Student: The target is the TrbM protein from Brachymonas denitrificans.

Target sequence: MSHYAIRTALAIASATFCLSQPASASTLFEGDVKLACEAILCLSSGSRPDECTPSLQRFFSIRHKKAWETIQARHDFLRQCPSANQDARMQSLVAAMANAAGSCQASRLNAMLAREKEVTVCEPRPNRGSWRWVHERNEEPACTTRTVRVVDNTLPYYCKAYYHHDYVAPGDLRPPRYVGEPEKGGRWQD

Starting minibinder: MKKKKEEEDEELRIFFDLMVAILKFAKKNEGLIELKERLIKFLDGDPDDEDFNIEEFVKEFEEALK

Predicted starting complex, target first:
């Protein structure tokens, strides 16, 4: 058998491998597949042209009663883009997008990371001359307990996973920053 | 017909590979940020525009990596 017969067989094997073809281009670039691929590109950058509006509207319109259901549905939406499943880094990217997008804005962190904390403020009594006899029963400082609203200053792990992902370009896409101290009215700002 | 569909499927494969490659390197390369924006504009473009020119995008990707 000649050298040509071997080369021809290899070419046929390559063509046979192509028989497991994906859907046509027009099918893949319509509906949610197109929007999912656009959403991934748009969510990976702070430089978001106006063309991002349809895909981001589709993505953020996915809402369920429970947060984990919203996260799963958004994740499933992004995974419709074939690029989302190509490797572990892309898979971690779309998971981070589903967890973090819309949940890491300053207004959301200020609402979600808020808790009430009881703060006790005590003042000693000014009359020290009679302190011994009266103050052993009344020596408790005049203490009042106040409830103050405290916003946690720790960036959630799901926000870090998104903003620090290797495939997320910097530009204007920055996490919010914490300004002030928690017990002194500190809060997140964009 | 089948040949034209096979060429379109190959172009789609290249497109998705290019999309991942751009995401991979865009953080360190400002030229790829502009190419990412062009991919977004292409995907949002006129659905009647049948001129998908993946070779143009690949050339811009290779130029930006220099």
């Amino acid at each position: 058998m000649s050298h040509y017969a071997i080369r021809t067989a290899l070419a046929i094997a390559s063509a046979t491998f192509c028989l497991s073809q994906p859907a046509s281009a027009s099918t893949l670039f319509e509906g949610d597949v197109k929007l999912a691929c656009e959403a991934i590109l748009c969510l990976s950058s702070g430089s978001r042209p106006d063309e991002c509006t349809p895909s981001l509207q589709r993505f953020f319109s996915i809402r369920h009663k429970k947060a984990w259901e919203t996260i799963q549905a958004r994740h499933d939406f992004l995974r419709q883009c074939p690029s989302a499943n190509q490797d572990a880094r892309m898979q971690s990217l779309v998971a981070a997008m589903a967890n973090a997008a819309g949940s890491c804005q300053a207004s959301r962190l200020n609402a979600m990371l808020a808790r009430e904390k009881e703060v006790t403020v005590c003042e000693p009594r000014p009359n020290r001359g009679s302190w011994r006899w009266v103050h052993e029963r009344n020596e408790e400082p005049a203490c009042t307990t106040r409830t103050v609203r405290v916003v946690d200053n720790t960036l959630p792990y799901y926000c870090k996973a998104y903003y620090h992902h290797d495939y997320v370009a910097p530009g204007d896409l920055r996490p919010p920053r914490y300004v002030g101290e928690p017990e002194k009215g500190g809060r997140w700002q964009d | 017909m089948k040949k034209k569909k096979e060429e379109e499927d190959e172009e789609l494969r290249i497109f998705f590979d290019l999309m991942v490659a751009i995401l991979k390197f865009a953080k360190k390369n400002e030229g790829l940020i502009e190419l990412k924006e062009r991919l977004i504009k292409f995907l949002d473009g006129d659905p009647d525009d049948e001129d998908f020119n993946i070779e143009e995008f690949v050339k811009e990707f290779e130029e930006a990596l220099k």

Tutor: All structures and binding effects here are computed, not measured.

Student: What do Leu23→Val and Lys36→Ser do? Leu23 packs against the target's Leu41, Met90 and Tyr167, while Lys36 touches its Leu41 and Ser45 and hydrogen-bonds to its Ser44.

Tutor: The variant comes out far behind in the prediction, with no reliable binding arrangement. Both side chains shrink and may no longer reach their partners.

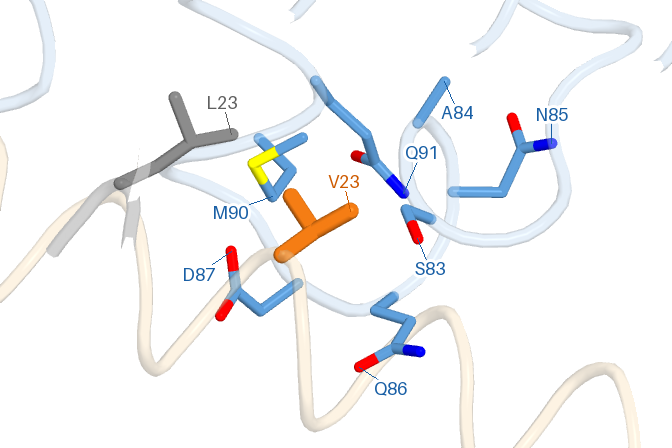
Leu23→Val overlaid on the earlier pose near the target's Gln86 and Met90, with the old side chain gray, the new orange and target residues blue. The close-ups each come from a single predicted structure, whose polar contacts are dashed; the text counts only contacts that most of the models share.

Student: And Phe16→Tyr, Met19→Leu and Lys36→Arg? Phe16 meets the target's Phe29, Pro82 and Ser83, and Met19 its Cys37, Ile40, Leu41, Cys81 and Ser83.

Tutor: Predicted affinity hardly changes. Tyr16 adds the target's Cys37, and Arg36 trades lysine's contacts for hydrogen bonds to the target backbone at Leu41 and Ser47. Leu19 loses the target's Ile40 and Cys81, so gains and losses may cancel.

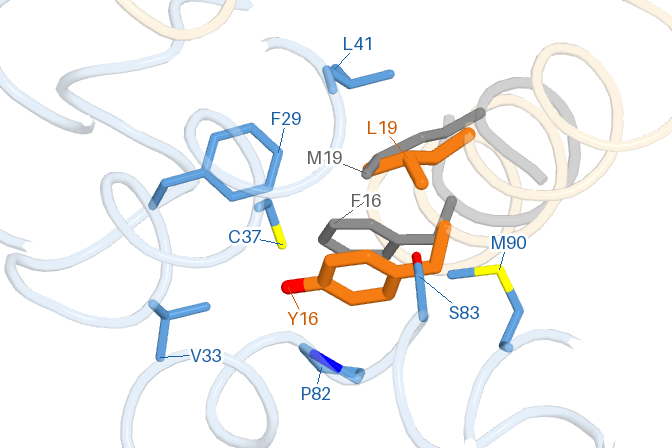
Phe16→Tyr and Met19→Leu near the target's Phe29, Cys37 and Leu41.

Student: What about Glu8→Phe and Glu37→Leu? Glu8 has no lasting contact, while Glu37 hydrogen-bonds to the target's Ser47 and touches its Pro49.

Tutor: They are predicted to weaken binding. Phe8 reaches the target's Leu28, but Leu37 keeps only the proline contact. Its side chain cannot hydrogen-bond, which may cost more than the new packing supplies.

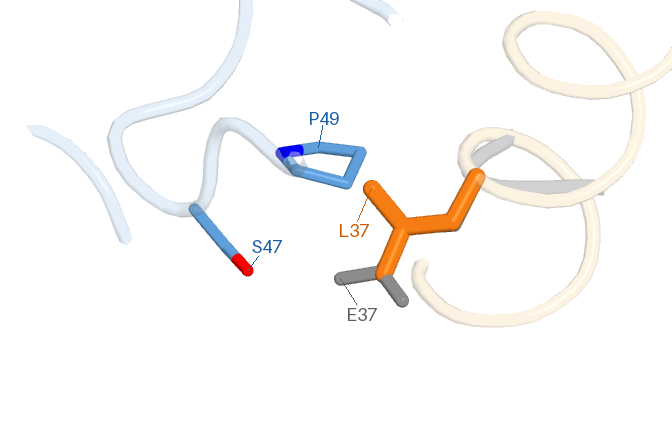
Glu37→Leu beside the target's Ser47 and Pro49.

Student: Consider Asp9→Ile, Leu12→Ile and Phe16→Ile. Asp9 grazes the target's Ser24, Leu12 rests on its Leu28, and Phe16 on its Phe29 and Pro82.

Tutor: These are predicted to be harmless, though the binder shifts. Ile9 has no steady partner. Ile16 gives up the target's Phe29 and packs against its Pro82, Ser83 and Gln86, while Ile12 picks up Phe29, perhaps compensating.

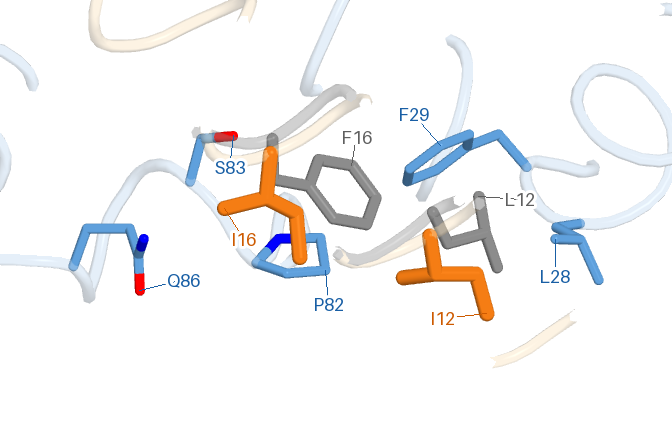
Phe16→Ile and Leu12→Ile near the target's Leu28, Phe29 and Pro82.

Student: How do Phe15→Leu and Leu43→Gln fare? Both original residues touch the target's Phe29, and Leu43 also meets its Cys37, Glu38 and Lys34.

Tutor: Predicted affinity is much lower, and no convincing complex forms. Removing a ring and adding a polar amide probably disrupts the hydrophobic cluster around that phenylalanine.

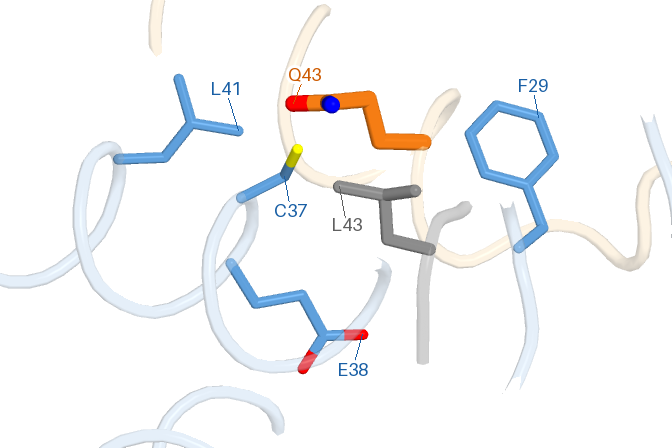
Leu43→Gln overlaid on the earlier pose near the target's Phe29 and Cys37.

Student: Suppose Leu12→Lys joins Phe16→Tyr and Lys36→Arg. The originals sit by the target's Leu28, Phe29 and Ser44, respectively.

Tutor: This comes out ahead in the prediction and becomes the best design so far. Lys12 touches the target's Leu28 and Phe29, plausibly through its long hydrocarbon stem. Tyr16 again adds the target's Cys37, and Arg36 bonds to its backbone. The earlier variant with those two also carried Leu19, so either keeping Met19 or adding Lys12 could explain the difference.

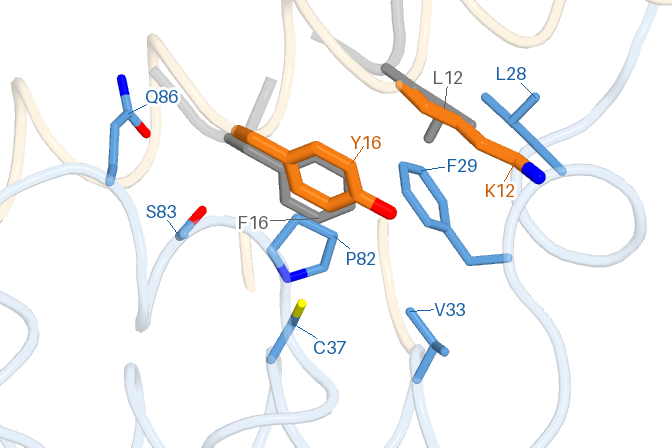
Phe16→Tyr and Leu12→Lys near the target's Leu28, Phe29 and Cys37.

Student: Building on that, what about Met19→Leu and Leu43→Ser? Met19 lies among the target's Cys37, Ile40, Leu41, Cys81 and Ser83, and Leu43 against its Phe29, Cys37 and Glu38.

Tutor: The variant is expected to be a weaker binder, and it sits differently. Leu19 again misses the target's Ile40 and Cys81, while Ser43 retains only its Glu38. Thinner hydrophobic packing is a likely cause.

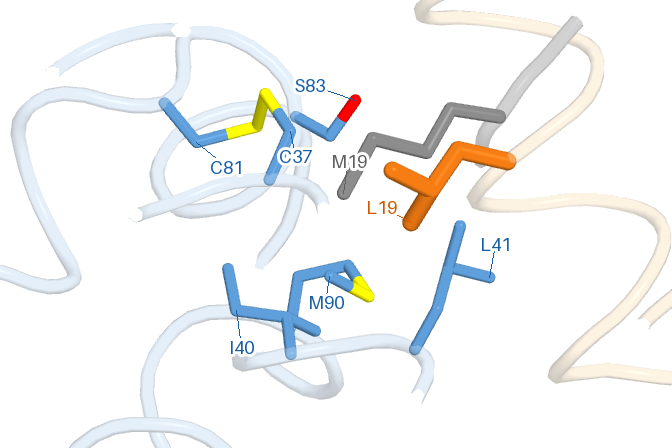
Met19→Leu near the target's Ile40, Leu41 and Cys81.

Student: And Glu7→Asp with Leu65→Asp? Glu7 brushes the target's Ser20, and Leu65, in the binder's third helix, touches its His3.

Tutor: The pair is predicted to be harmful. Neither aspartate holds a contact. Aspartate also favors helices less than either original residue, so the binder's own fold may suffer.

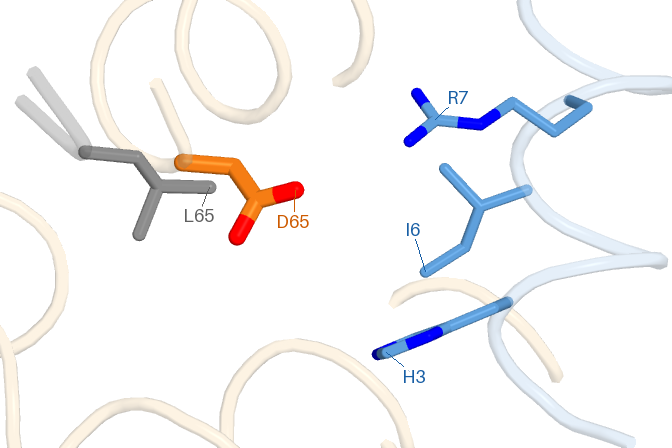
Leu65→Asp near the target's His3, Ile6 and Arg7.

Student: What if Leu43→Ser comes with Asp44→Ser? Beside Leu43's hydrophobic patch, Asp44 touches the target's Glu51 and bonds through the backbone to its Glu38, whose negative charge is close by.

Tutor: Predicted affinity is lower. The like-charge pairing disappears, and both serines hydrogen-bond to the target's Glu38, with Ser44 also bonding to its Lys34. That apparently fails to offset the lost packing on the target's Phe29 and Cys37.

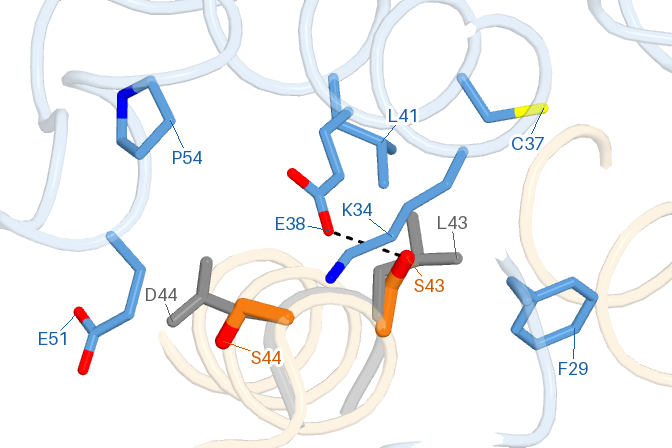
Leu43→Ser and Asp44→Ser near the target's Phe29, Lys34 and Glu38.

Student: Take Glu10→Trp, Phe15→Lys and Glu55→Ile. Glu10 touches the target's Thr16, Phe15 its Phe29, and Glu55 only skims its Ser14 and Cys18.

Tutor: They are predicted to weaken binding sharply. The binder moves, and none of the new residues keeps a steady contact. Swapping an aromatic ring for a charge beside the target's Phe29 is a plausible cause, though it isn't isolated.

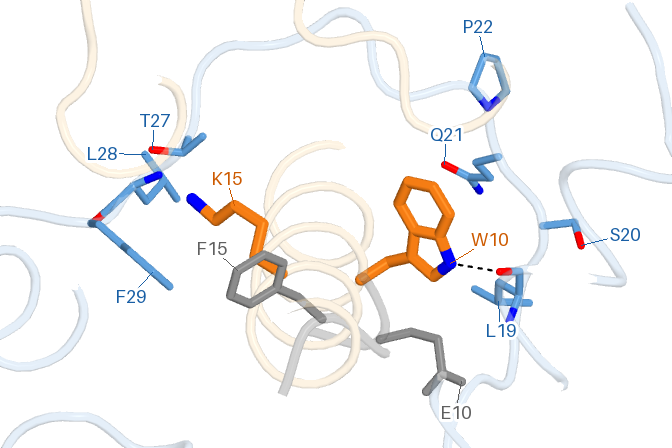
Glu10→Trp and Phe15→Lys near the target's Leu28 and Phe29.

Student: How about Lys3→Asn and Ala26→Ile? Lys3 has no regular partner, and Ala26 only just reaches the target's Ala169.

Tutor: Predicted affinity is higher, making this the best design so far. Asn3 stays free, while Ile26 packs against the target's Tyr167 and Ala169. The binder's Lys27 and Arg36 also gain hydrogen bonds to the target backbone at Val168 and Cys42, respectively. The larger hydrophobic side chain probably fills spare room against the Tyr167 loop, although both replacements arrive together.

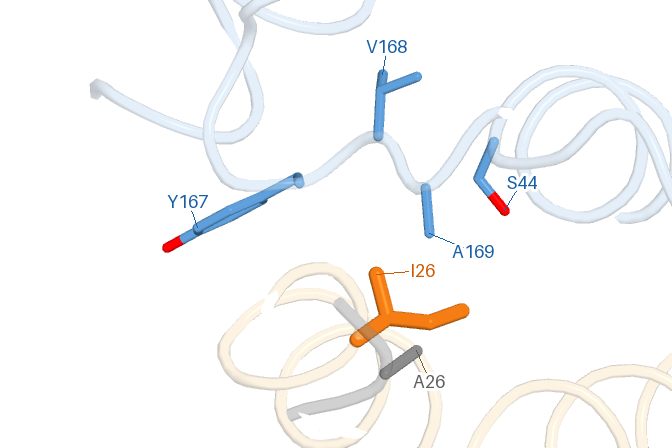
Ala26→Ile beside the target's Tyr167, Val168 and Ala169.

Student: From there, what do Asp44→Ala and Asp46→Ser do? Asp44 lies by the target's Glu38 and Glu51, and Asp46, in a loop, has no stable contact.

Tutor: The variant comes out level in the prediction and isn't kept. Ala44 removes the like-charge pairing and bonds through the backbone to the target's Glu38, while Ser46 hydrogen-bonds to its Glu51. This looks favorable, so the contacts don't explain the tie.

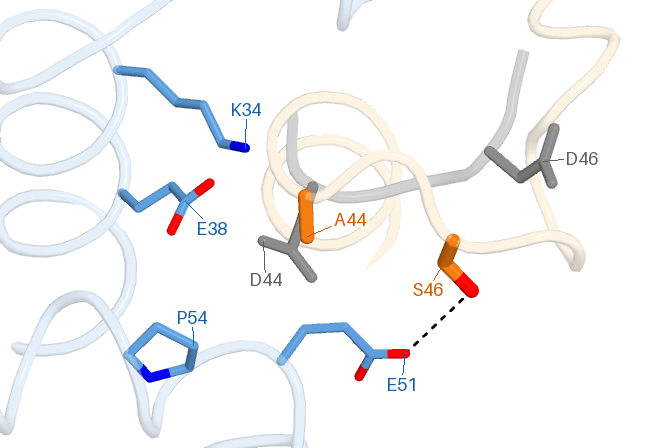
Asp44→Ala and Asp46→Ser near the target's Glu38 and Glu51.

Student: And Leu43→Ser, Asp46→Ser and Ile54→Leu together? Leu43 still covers the target's Phe29, Cys37 and Glu38, Asp46 is free, and Ile54 touches the target's Ala13.

Tutor: They are predicted to be harmless, with no gain to carry forward. Ser43 hydrogen-bonds to the target's Glu38, Ser46 grazes its Glu51, and Leu54 loses contact. Leu43 is therefore replaceable in some settings, though the contacts don't show why here.

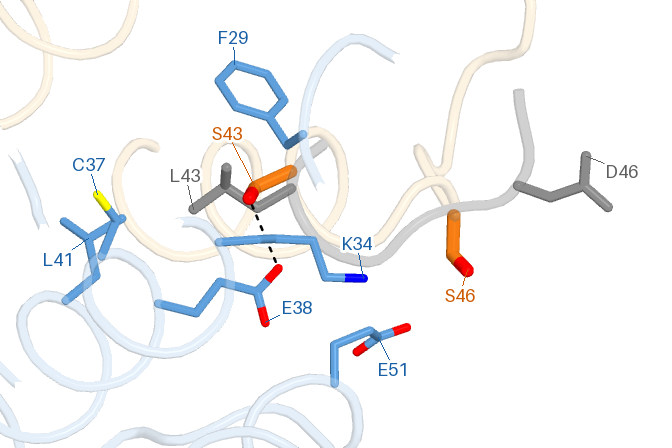
Leu43→Ser and Asp46→Ser near the target's Phe29, Glu38 and Glu51.

Student: What happens with Glu6→Asp, Leu43→Ser and Phe61→His? Of the originals, only Leu43 steadily touches the target, at the same patch.

Tutor: This one falls far behind in the prediction. The binder shifts, none of the new residues holds the target, and the binder's Asp17 loses its bond to the target's Gln86. Since Ser43 can be tolerated, the other replacements probably contribute, perhaps with His61 unsettling the binder's core.

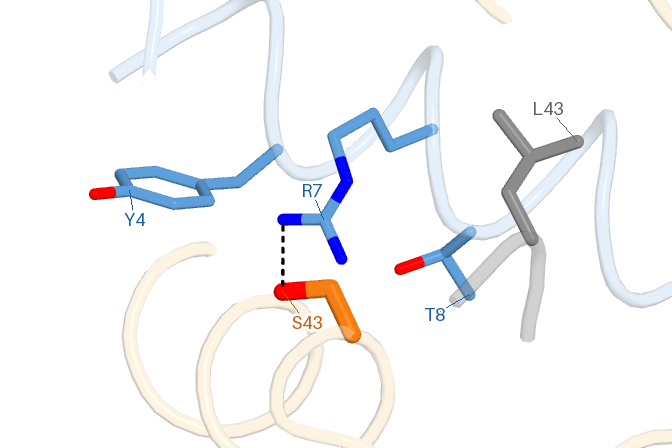
Leu43→Ser with the old binder overlaid on the new pose, near the target's Tyr4, Arg7 and Thr8.

Student: What about Phe15→Asn and Lys24→Thr? Phe15 leans on the target's Phe29, and Lys24 on its Tyr167.

Tutor: The result is expected to be a much weaker binder, with an altered pose. Both contacts survive, and Thr24 even adds a hydrogen bond to that tyrosine. Small, polar asparagine may cover the target's Phe29 poorly, which would fit the other variants lacking Phe15.

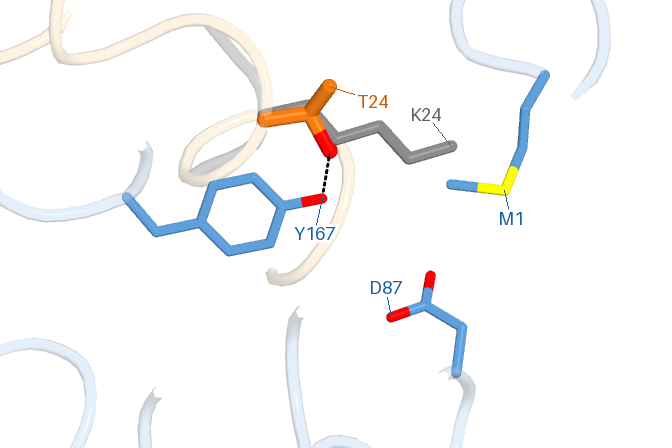
Lys24→Thr near the target's Asp87 and Tyr167.

Student: Consider Phe25→Gln, Lys27→Leu and Arg36→Tyr. Phe25 touches the target's Ser2. Lys27 hydrogen-bonds to the target backbone at Tyr163, His165 and Val168, and Arg36 does so at Leu41, Cys42 and Ser47, besides bonding to the target's Ser44.

Tutor: Predicted affinity drops steeply. Gln25 loses contact, Leu27 only packs against the target's Asp166, Ala169 and Pro170, and Tyr36 keeps just the Leu41 bond, along with some packing. Exposed backbone carbonyls likely suit long, positively charged hydrogen-bond donors better.

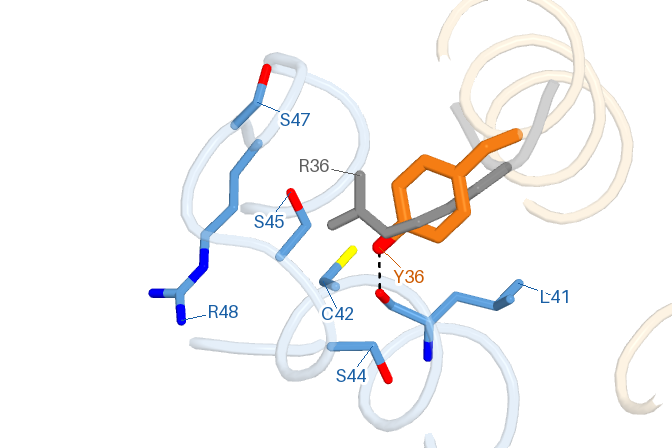
Arg36→Tyr near the target's Leu41, Cys42, Ser44 and Ser47.

Student: And Asp17→Lys with Leu43→Ser? Asp17 hydrogen-bonds to the target's Gln86, and Leu43 packs by its Phe29.

Tutor: The combination is predicted to be very harmful, leaving no dependable pose. Reversing the charge at binder position 17 may break the glutamine bond just as Ser43 loosens the packing.

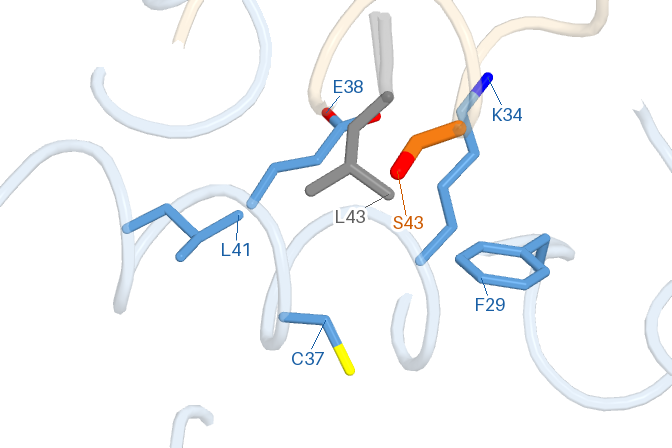
Leu43→Ser near the target's Phe29, Cys37 and Glu38.

Student: What do Ala21→Ser and Leu23→Val do? Ala21 has no steady target contact, while Leu23 spans the target's Met90 and Tyr167.

Tutor: They come out behind in the prediction. Ser21 gains nothing, and Val23 no longer reaches the target's Met90. The binder's Ile26 and Lys27 also lose contacts with the Tyr167 loop, suggesting that valine is too short to support this region.

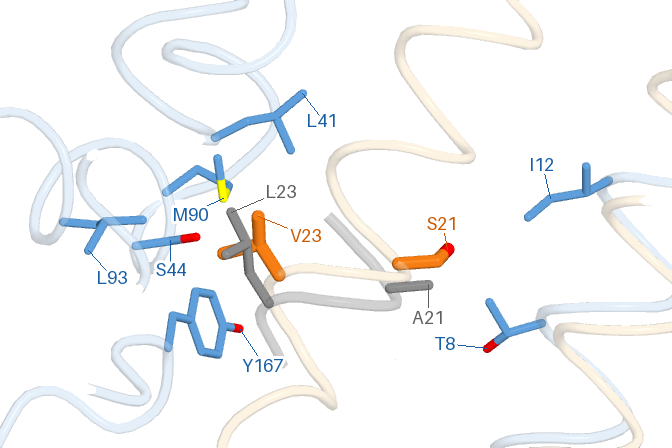
Leu23→Val and Ala21→Ser near the target's Met90 and Tyr167.

Student: Which design is best overall?

Tutor: The one carrying Lys3→Asn, Leu12→Lys, Phe16→Tyr, Ala26→Ile and Lys36→Arg. It has a confidently modelled interface and higher predicted affinity than the start.

Final sequence: MKNKKEEEDEEKRIFYDLMVAILKFIKKNEGLIELRERLIKFLDGDPDDEDFNIEEFVKEFEEALK

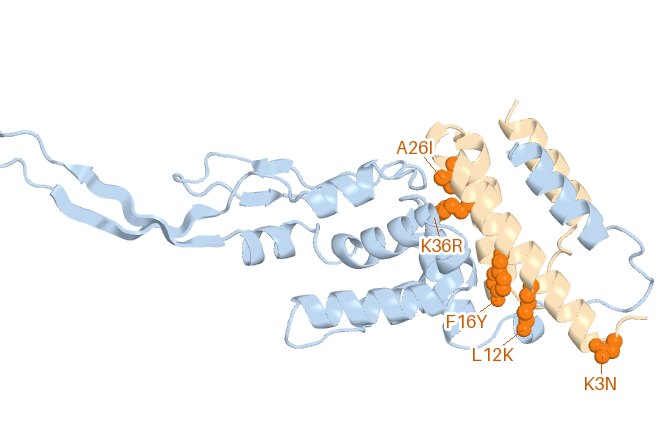
The final complex, with the target pale blue, the binder pale orange and the changed side chains as orange spheres.

Student: So what does this target want from a binder?

Tutor: The predictions favor hydrophobic packing bordered by hydrogen bonds, mainly from the binder's first two helices, though the grouped replacements leave individual contributions uncertain.

Around the target's Phe29 and Cys37, they favor aromatic Phe15, with Lys12 and Tyr16 at more tolerant positions, and usually Leu43. Long, flexible Met19 reaches the target's Ile40 and Cys81, while the binder's Val20 and Ile40 add packing that no variant probes. By the target's Met90 and Tyr167, they favor hydrophobic side chains as large as Leu23 and Ile26. At the borders, they favor the donors Lys27 and Arg36 facing target backbone, and Asp17 and Glu37 bonding to the target's Gln86 and Ser47.

They argue against shrinking or adding polarity to the central hydrophobic residues, giving up those border hydrogen bonds, or putting polar residues at binder positions 61 and 65. Removing the negative charges at binder positions 44 and 46 brings no predicted gain.